Mutational Analysis of a Nanobody Designed Against MsrB

The target was peptide methionine sulfoxide reductase MsrB: MKETKGTEKQDAPAEKSEEQWKEVLSKDQYIVLRQKGTEAPFTGKYYANKEKGTYLCAACGQELFSSDTKYDSGSGWPSFFKPLADDKVTLKEDHSHFMERTEVVCSRCGSHLGHVFDDGPKPTGKRFCMNSISMDFKKEE

The starting nanobody, numbered sequentially and not by an antibody scheme, was: EVQLVESGGGVVQPGGSLRLSCVASRIPVGLYAMAWYRQTPGNQRDWLATIASNGYLKYADSVKGRFTVSRDNAKNTVYLQMNSLRPEDTALYYCRDMEGGYWGQGTLVTVSS

Predicted starting complex, target first:
């Protein structure tokens, strides 16, 4: 049984040190969720998933997207036209490399999920382009 | 600044062929998912085809078997070979970097009898 010494939950939700994240995430999950990696296109297990259910942050378990908003964007990554609610994700400017993009992170734990673009379908016109490894899927019964 | 410049559009008879080119500046086309879209007046841009950085290809059902996407990394160019063209293929055709969100200016294809 592992005890967390001197630990009282701080005011900030779901905080872990990066060393604690390395202990609970697989190596590949850590690279994408915490170090802003991107999985290879067309390889993620949820790219072609058409099952009904809810997509969760793989790091902290927060509900992020419904299968009802998932669509085939042709991008090679699972894509959604909106999150379950606006407060499930946080949008951040990303000026990495010579690109200007909008990063999408889990609002609860700050883990990197992907990027959002303005080439999506009605009704939102948005494409939330997410890494499969950043998410878990809870199939609807 | 990233620029994508499409060319190769024009007027062609039904059943004909065209090859579109998209020359990129400031991004290597081999490192990103590059795609073709088209737009008719009053409609959103429709995705047609993608060539991914790892060489994977995907096509919309409406063009599968008739269109082929490819690229030449030495020329930093993406191509769309369009065969068996139909009047409903008449549109403004765009190249896009799907990972950086950049659009080209478009090239017009008109398929008319």
């Amino acid at each position: 049984m592992k005890e967390t010494k001197g630990t009282e939950k701080q005011d900030a939700p779901a905080e872990k040190s990066e060393e604690q994240w390395k202990e609970v995430l697989s190596k590949d999950q850590y690279i994408v969720l915490r170090q802003k990696g991107t999985e290879a296109p067309f390889t993620g297990k949820y790219y072609a998933n058409k099952e009904k259910g809810t997509y969760l942050c793989a790091a902290c378990g927060q509900e992020l997207f419904s299968s009802d908003t998932k669509y085939d964007s042709g991008s090679g990554w699972p894509s959604f036209f909106k999150p379950l609610a606006d407060d499930k994700v946080t949008l951040k400017e990303d000026h990495s490399h010579f690109m200007e993009r909008t990063e999408v992170v889990c609002s609860r734990c700050g883990s990197h999920l992907g990027h959002v673009f303005d080439d999506g379908p009605k009704p939102t016109g948005k494409r939330f382009c997410m890494n499969s490894i950043s998410m878990d899927f809870k199939k609807e019964e | 600044e990233v620029q994508l410049v499409e060319s190769g559009g024009g007027v062609v008879q039904p059943g004909g062929s065209l090859r579109l080119s998209c020359v990129a500046s400031r991004i290597p086309v081999g490192l990103y998912a590059m795609a073709w879209y088209r737009q008719t007046p009053g409609n959103q841009r429709d995705w047609l085809a993608t060539i991914a950085s790892n060489g994977y290809l995907k096509y919309a059902d409406s063009v599968k078997g008739r269109f082929t996407v490819s690229r030449d990394n030495a020329k930093n160019t993406v191509y769309l070979q369009m065969n068996s063209l139909r009047p409903e293929d008449t549109a403004l055709y765009y190249c896009r970097d799907m990972e950086g969100g950049y659009w080209g200016q478009g090239t017009l294809v008109t398929v008319s009898s």

All structures and binding outcomes were computational predictions, and none was tested by experiment.

The first candidate carried G30S+Y102T. Binder G30, in CDR1, had no stable contact, while Y102, in CDR3, lay against target M99 and hydrogen-bonded to the backbone of target F98 and E100. The pair was a predicted gain for binding, and this candidate became the template for further mutations. Neither new residue engaged the target steadily, so the contacts did not explain the gain, although they suggested that the tyrosine's bonds were dispensable.

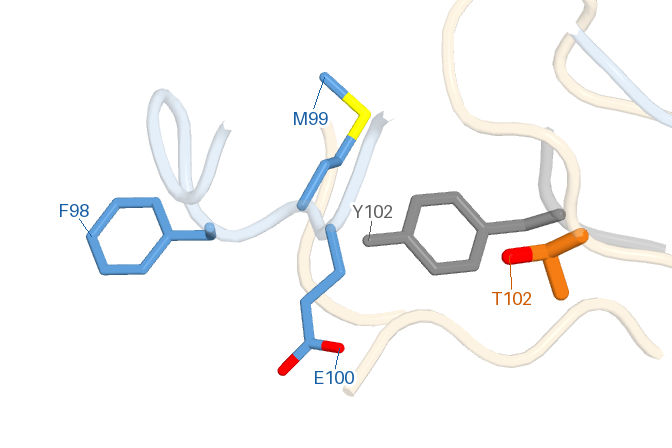
Binder mutation Y102T is shown with the old side chain in gray, the new one in orange, and target F98, M99 and E100 in blue. Dashes in these pictures mark polar contacts in a single prediction; the text follows the consensus of the predictions, so the two can differ.

Y32F+E99K+G101L altered CDR1 and CDR3. Binder Y32 had rested on target M99, E99 had met target W77 and bonded through its backbone to target R101, and G101 had grazed target F117. The combination was likely a major setback for predicted binding. No reliable pose emerged. A lysine near target R101 may have been repelled, or leucine may have crowded the loop, but the effects could not be separated.

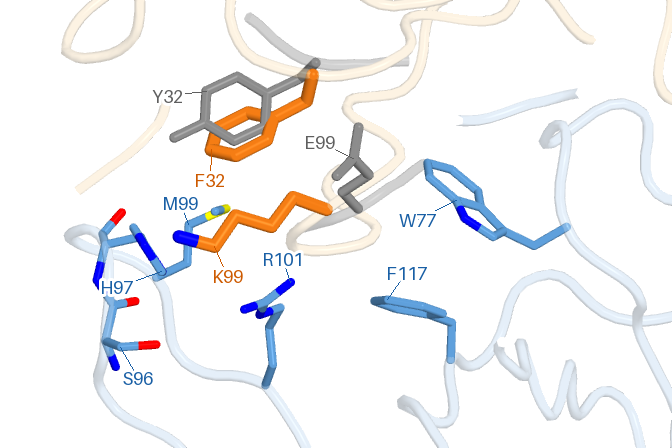
E99K and Y32F are overlaid on the template's pose, near target W77, M99 and R101.

D97W+M98W+G101M fell entirely within CDR3. Binder M98 had lain against target G74, S75 and R127, with a backbone hydrogen bond to that arginine, while D97 and G101 had only brushed target M99 and F117, respectively. Introducing these mutations brought a steep decline in predicted binding. The nanobody could not be placed with confidence, perhaps because three larger side chains did not fit a loop held so close to the target.

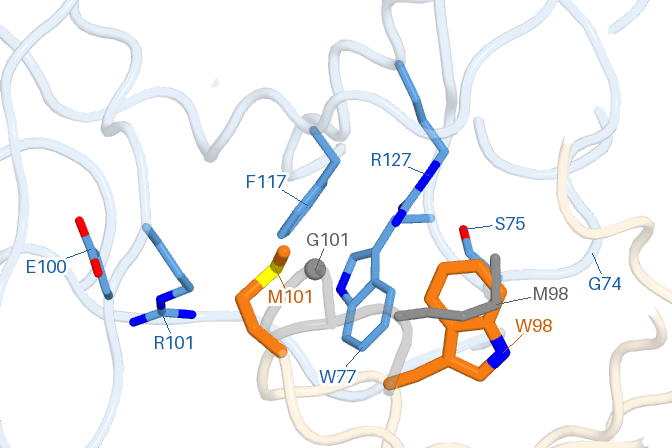
M98W and G101M are shown with target G74, S75, F117 and R127.

In Y56I+R96H, the CDR2 tyrosine had contacted target F42, and the CDR3 arginine had formed a salt bridge with target D119 while lying near target R127. With these mutations, the modelled complex seemed more tightly bound, and the candidate became the template. I56 kept the contact with target F42, and H96 both touched and hydrogen-bonded to target D119. A largely neutral histidine plausibly satisfied the aspartate without placing a second positive charge beside the target's arginine.

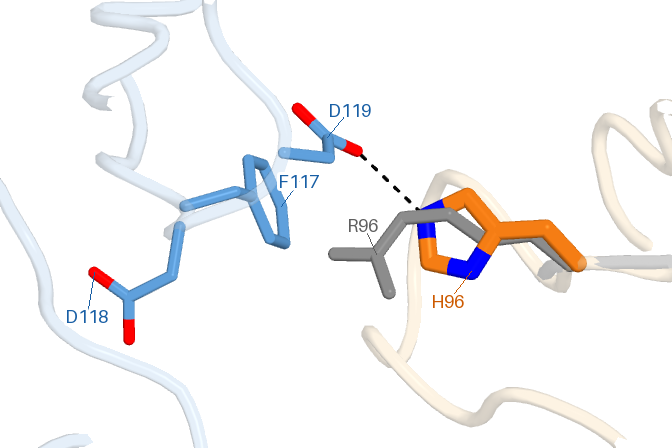
R96H is shown beside target F117, D118 and D119.

Y32T+A52M replaced the tyrosine lying on target M99 and a CDR2 alanine set against target P41 and F42. The pair was a large predicted loss for binding. T32 made no lasting contact, and M52 met target F42 and G74 but not P41. Binder N54 lost its hydrogen bond to the backbone of that proline, although framework W103 gained one to target D118. The longer side chain at position 52 may have displaced CDR2.

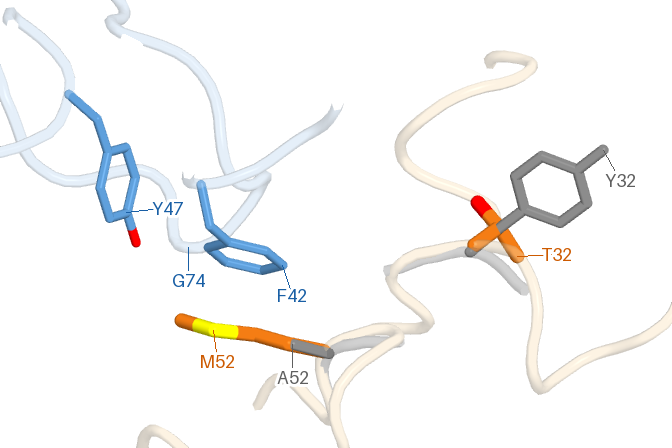
A52M and Y32T are shown with target F42, Y47 and G74, with the template overlaid on the new pose.

I56V+G101P shortened the side chain touching target F42 and replaced the glycine at the edge of target F117. By prediction, this was likely a severe setback. The candidate had no dependable pose from which to read contacts. Proline restricts the backbone far more than glycine does, so CDR3 may have been unable to adopt its earlier shape.

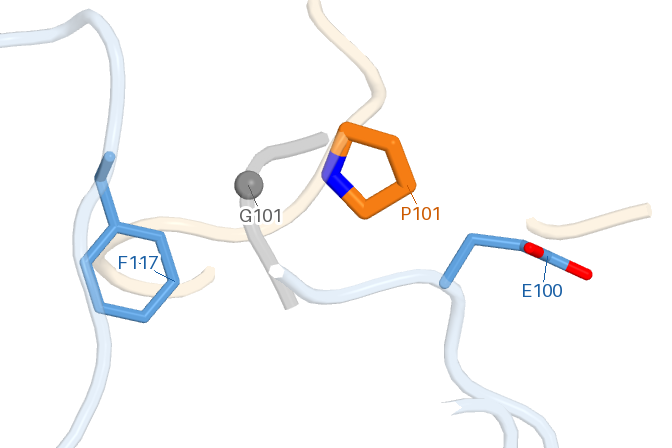
G101P is overlaid on the template's pose, beside target E100 and F117.

A33P+I56Y+H96R changed a CDR1 alanine that had skimmed target S75 and W77, and reverted the residues contacting target F42 and D119. Introducing the set produced a decline in predicted binding. P33 reached target W77, and both Y56 and T50 met target F42. R96 regained its salt bridge to target D119 but again sat near target R127, against which binder M98 no longer packed. Renewed charge repulsion was one plausible cause.

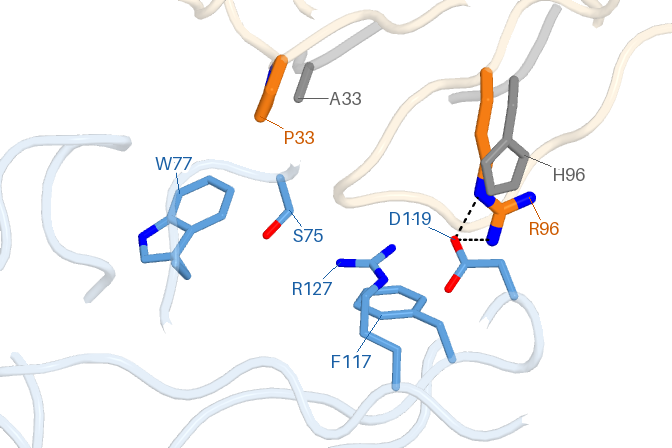
H96R and A33P are shown with target S75, W77, D119 and R127.

Y32Q+K58L exchanged the ring on target M99 and a CDR2 lysine that had lain along target F42 and paired with target D72. With these mutations, the modelled complex seemed much more loosely bound. Its geometry was too uncertain to interpret. Leucine cannot form a salt bridge and glutamine offers little nonpolar surface to a methionine, so either change could have contributed.

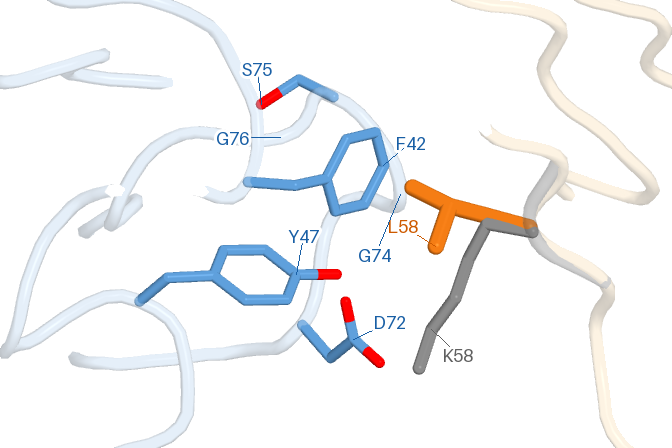
K58L is overlaid on the template's pose, near target F42, Y47 and D72.

Y32V+S53Y+N54Q again changed the tyrosine on target M99, together with two CDR2 residues. S53 had lightly touched target P41, and N54 had hydrogen-bonded to that proline's backbone. The set was a predicted loss for binding. Y53 and Q54 both lay against the proline and the hydrogen bond survived, but V32 had no steady partner. Losing the aromatic contact may have outweighed the added CDR2 packing.

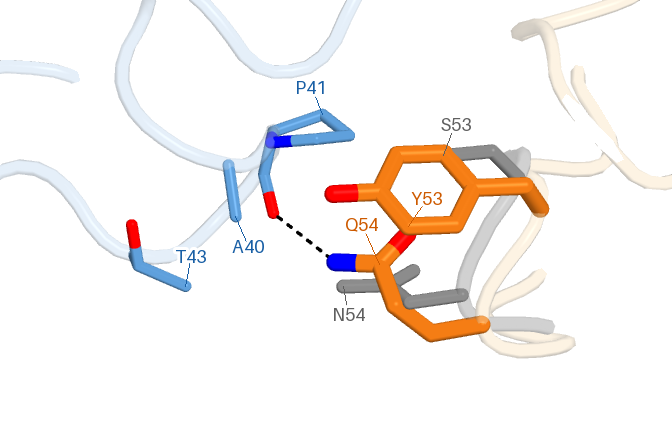
N54Q and S53Y are shown with target A40, P41 and T43.

S30G+H96R restored two starting residues, replacing a serine without stable contacts and the histidine bonded to target D119. The pair was likely a large setback for computed binding. The nanobody adopted a different pose, in which R96 only grazed target G74 and G30 remained unengaged. This fitted a preference for histidine, but arginine had been compatible with the earlier pose in other designs and did not by itself explain the shift.

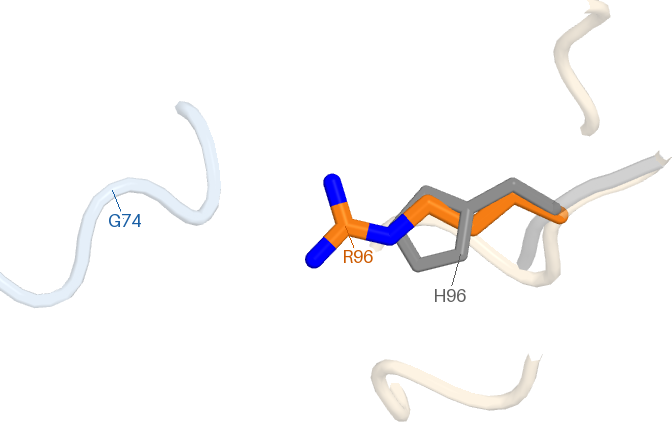
H96R is shown near target G74, with the template overlaid on the new pose.

In K58G+E99M+G100L, the lysine had engaged target F42 and D72, the glutamate had rested on target W77, and the CDR3 glycine had skirted target M99, E100 and F117. Introducing all three led to a sharp decline in predicted binding. The new methionine kept the tryptophan contact and made a backbone bond to target R101, and the leucine reached target M99. However, G58 held nothing, and binder Y32 lost its contact with target M99. These losses probably outweighed the gains, which included binder Q44 meeting target K122.

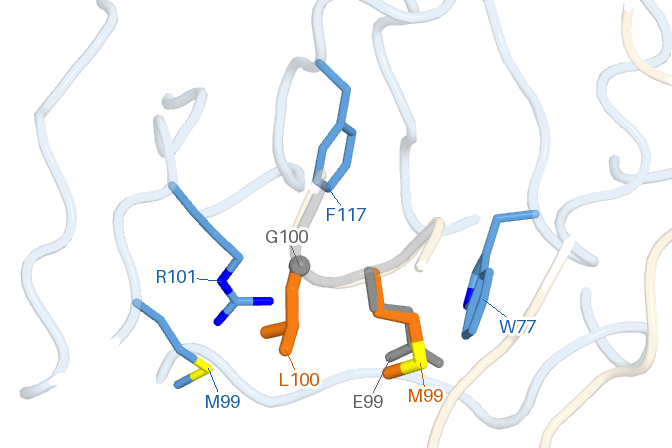
E99M and G100L are shown with target W77, M99, R101 and F117.

M98S+G100M replaced the methionine spanning target G74, S75 and R127, along with the same lightly engaged glycine. With this pair, the predicted complex seemed far more loosely bound. S98 kept the backbone bond to target R127 but packed only against target S75, while M100 met target M99. Binder K58 also lost its salt bridge. New contacts from binder Y37 and T50 apparently did not compensate for that bridge and the missing methionine surface.

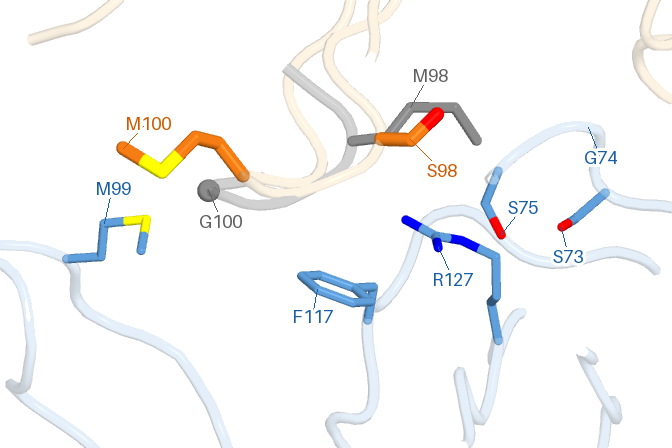
M98S and G100M are shown with target G74, S75, M99 and R127.

P28I+A33V+I56Y changed a CDR1 proline with no steady contact, the alanine just reaching target S75 and W77, and the isoleucine on target F42. The set was a predicted gain for binding and became the template. V33 fitted against target P41, S75 and W77, Y56 and T50 both met target F42, and I28 remained unengaged. Valine probably filled space that alanine had left open, although its contribution was not isolated.

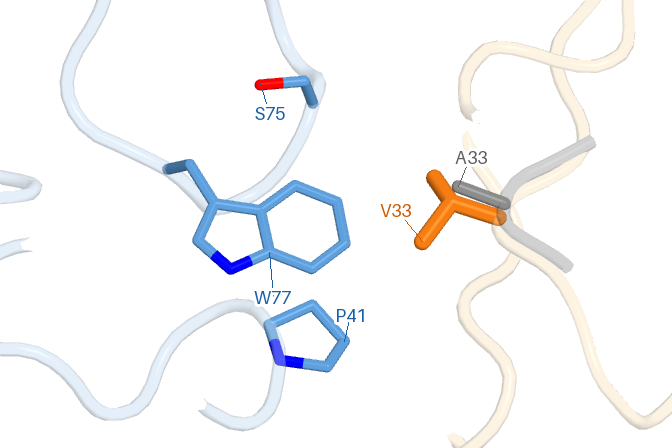
A33V is shown with target P41, S75 and W77.

V33N+S53D replaced that valine, which had contacted target P41, S75 and W77, and the serine at the margin of the same proline. This was likely a substantial setback for modelled binding. N33 hydrogen-bonded to the backbone of target S75 and still met W77, but no longer reached P41. D53 remained peripheral, and binder T50 lost its contact with target F42. The site may have preferred nonpolar packing to a hydrogen bond, though the added charge could also have mattered.

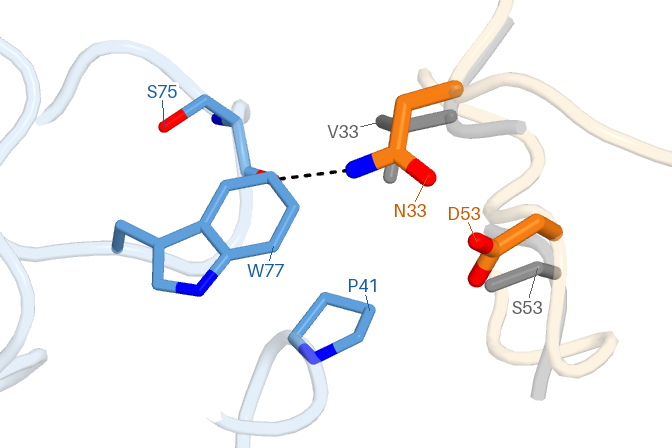
V33N and S53D are shown with target P41, S75 and W77.

S53P+M98Q+E99F altered the serine near target P41, the methionine on target G74, S75 and R127, and the glutamate on target W77. Introducing them gave a marked decline in predicted binding. Q98 retained its links to target S75 and R127 in part and bonded to the backbone of target S73, while F99 left the tryptophan for target H97, M99 and R101. Binder N54 lost both its hydrogen bond and its packing with target P41, possibly because the neighbouring P53 had reshaped CDR2.

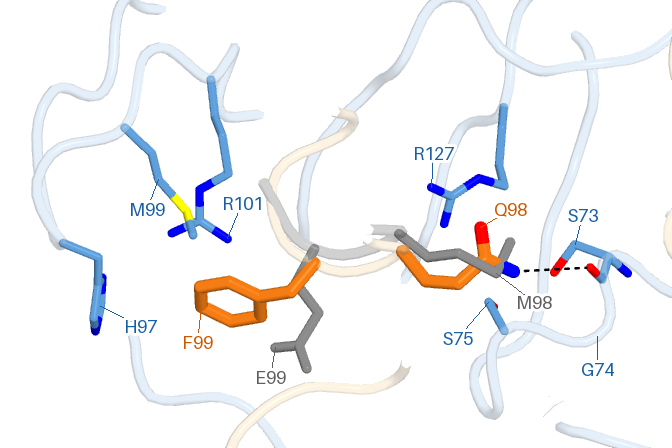
M98Q and E99F are shown with target S73, S75, H97, M99, R101 and R127.

In A52L+Y56H, both original CDR2 residues had touched target F42, and the alanine had also touched target P41. With these mutations, the computed complex seemed much less tightly bound. No trustworthy pose was obtained. As with the earlier methionine at position 52, a larger side chain may have lacked room, although neither substitution was tested alone.

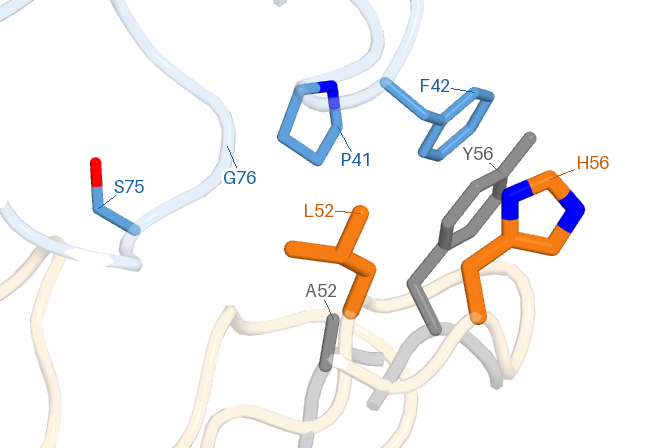
A52L and Y56H are shown with target P41, F42, S75 and G76.

T50V+M98V changed two neighbours of target G74. The CDR2 threonine had hydrogen-bonded to its backbone and touched target F42, while the methionine had extended across target G74, S75 and R127. The pair was a large predicted loss for binding. The placement of the nanobody was uncertain. Valine lacks both the hydroxyl of threonine and the reach of methionine, so the hold on this target loop may have weakened at both positions.

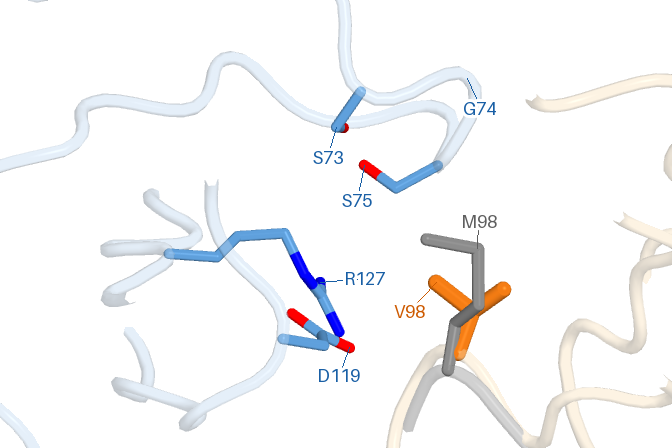
M98V is shown with target G74, S75 and R127.

T50E+M98N placed polar side chains at the same two positions contacting target G74. This was likely a major setback for predicted binding. Again, no pose could be relied upon. Glutamate normally cannot donate a side-chain hydrogen bond and is costly to bury, and asparagine probably could not replace the packing of methionine.

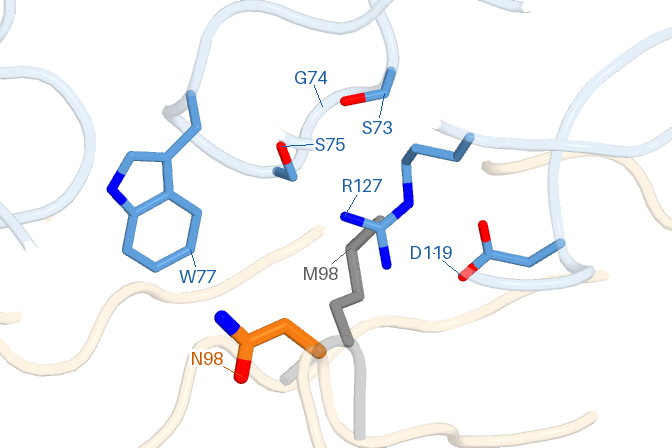
M98N is overlaid on the template's pose, near target G74, S75 and R127.

The best design overall carried P28I+G30S+A33V+R96H+Y102T, position 56 having returned to tyrosine. It was predicted to bind far better than the starting nanobody, and its interface was modelled with moderate confidence.

Its sequence was: EVQLVESGGGVVQPGGSLRLSCVASRIIVSLYVMAWYRQTPGNQRDWLATIASNGYLKYADSVKGRFTVSRDNAKNTVYLQMNSLRPEDTALYYCHDMEGGTWGQGTLVTVSS

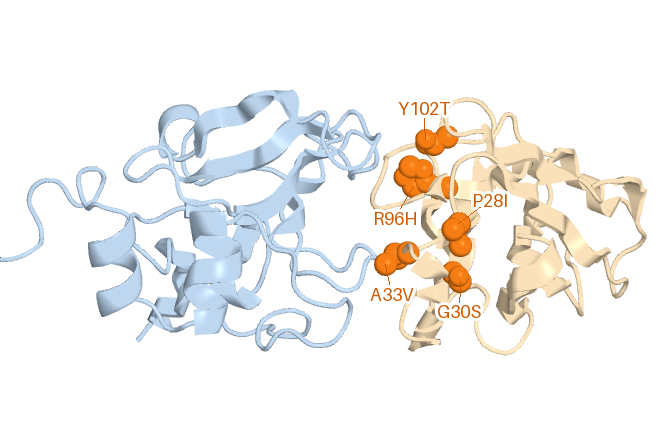
The final complex is shown with the target in pale blue, the binder in pale orange, and the side chains that differ from the start as orange spheres.

Because mutations always came in groups, the preference at each position remained an inference. Around target P41, F42 and W77, the predictions favored close nonpolar packing, with a compact valine at binder position 33 and a small alanine at 52. Position 56 accepted either tyrosine or isoleucine. They also favored tyrosine at 32 against target M99, and a long, flexible methionine at 98 across target G74, S75 and R127. The preferred polar contacts joined binder T50 and N54 to the target backbone, K58 to target D72 and Y47, and H96 to target D119. Binder E99 covered target W77, while framework Q44, W47 and W103 completed the interface.

The predictions generally disfavored candidates that returned a positive charge to binder position 96, enlarged position 52, or replaced Y32, T50, K58, M98, E99 or the CDR3 glycines at 100 and 101. They favored keeping these residues and filling nearby space modestly over trading them for new contacts elsewhere.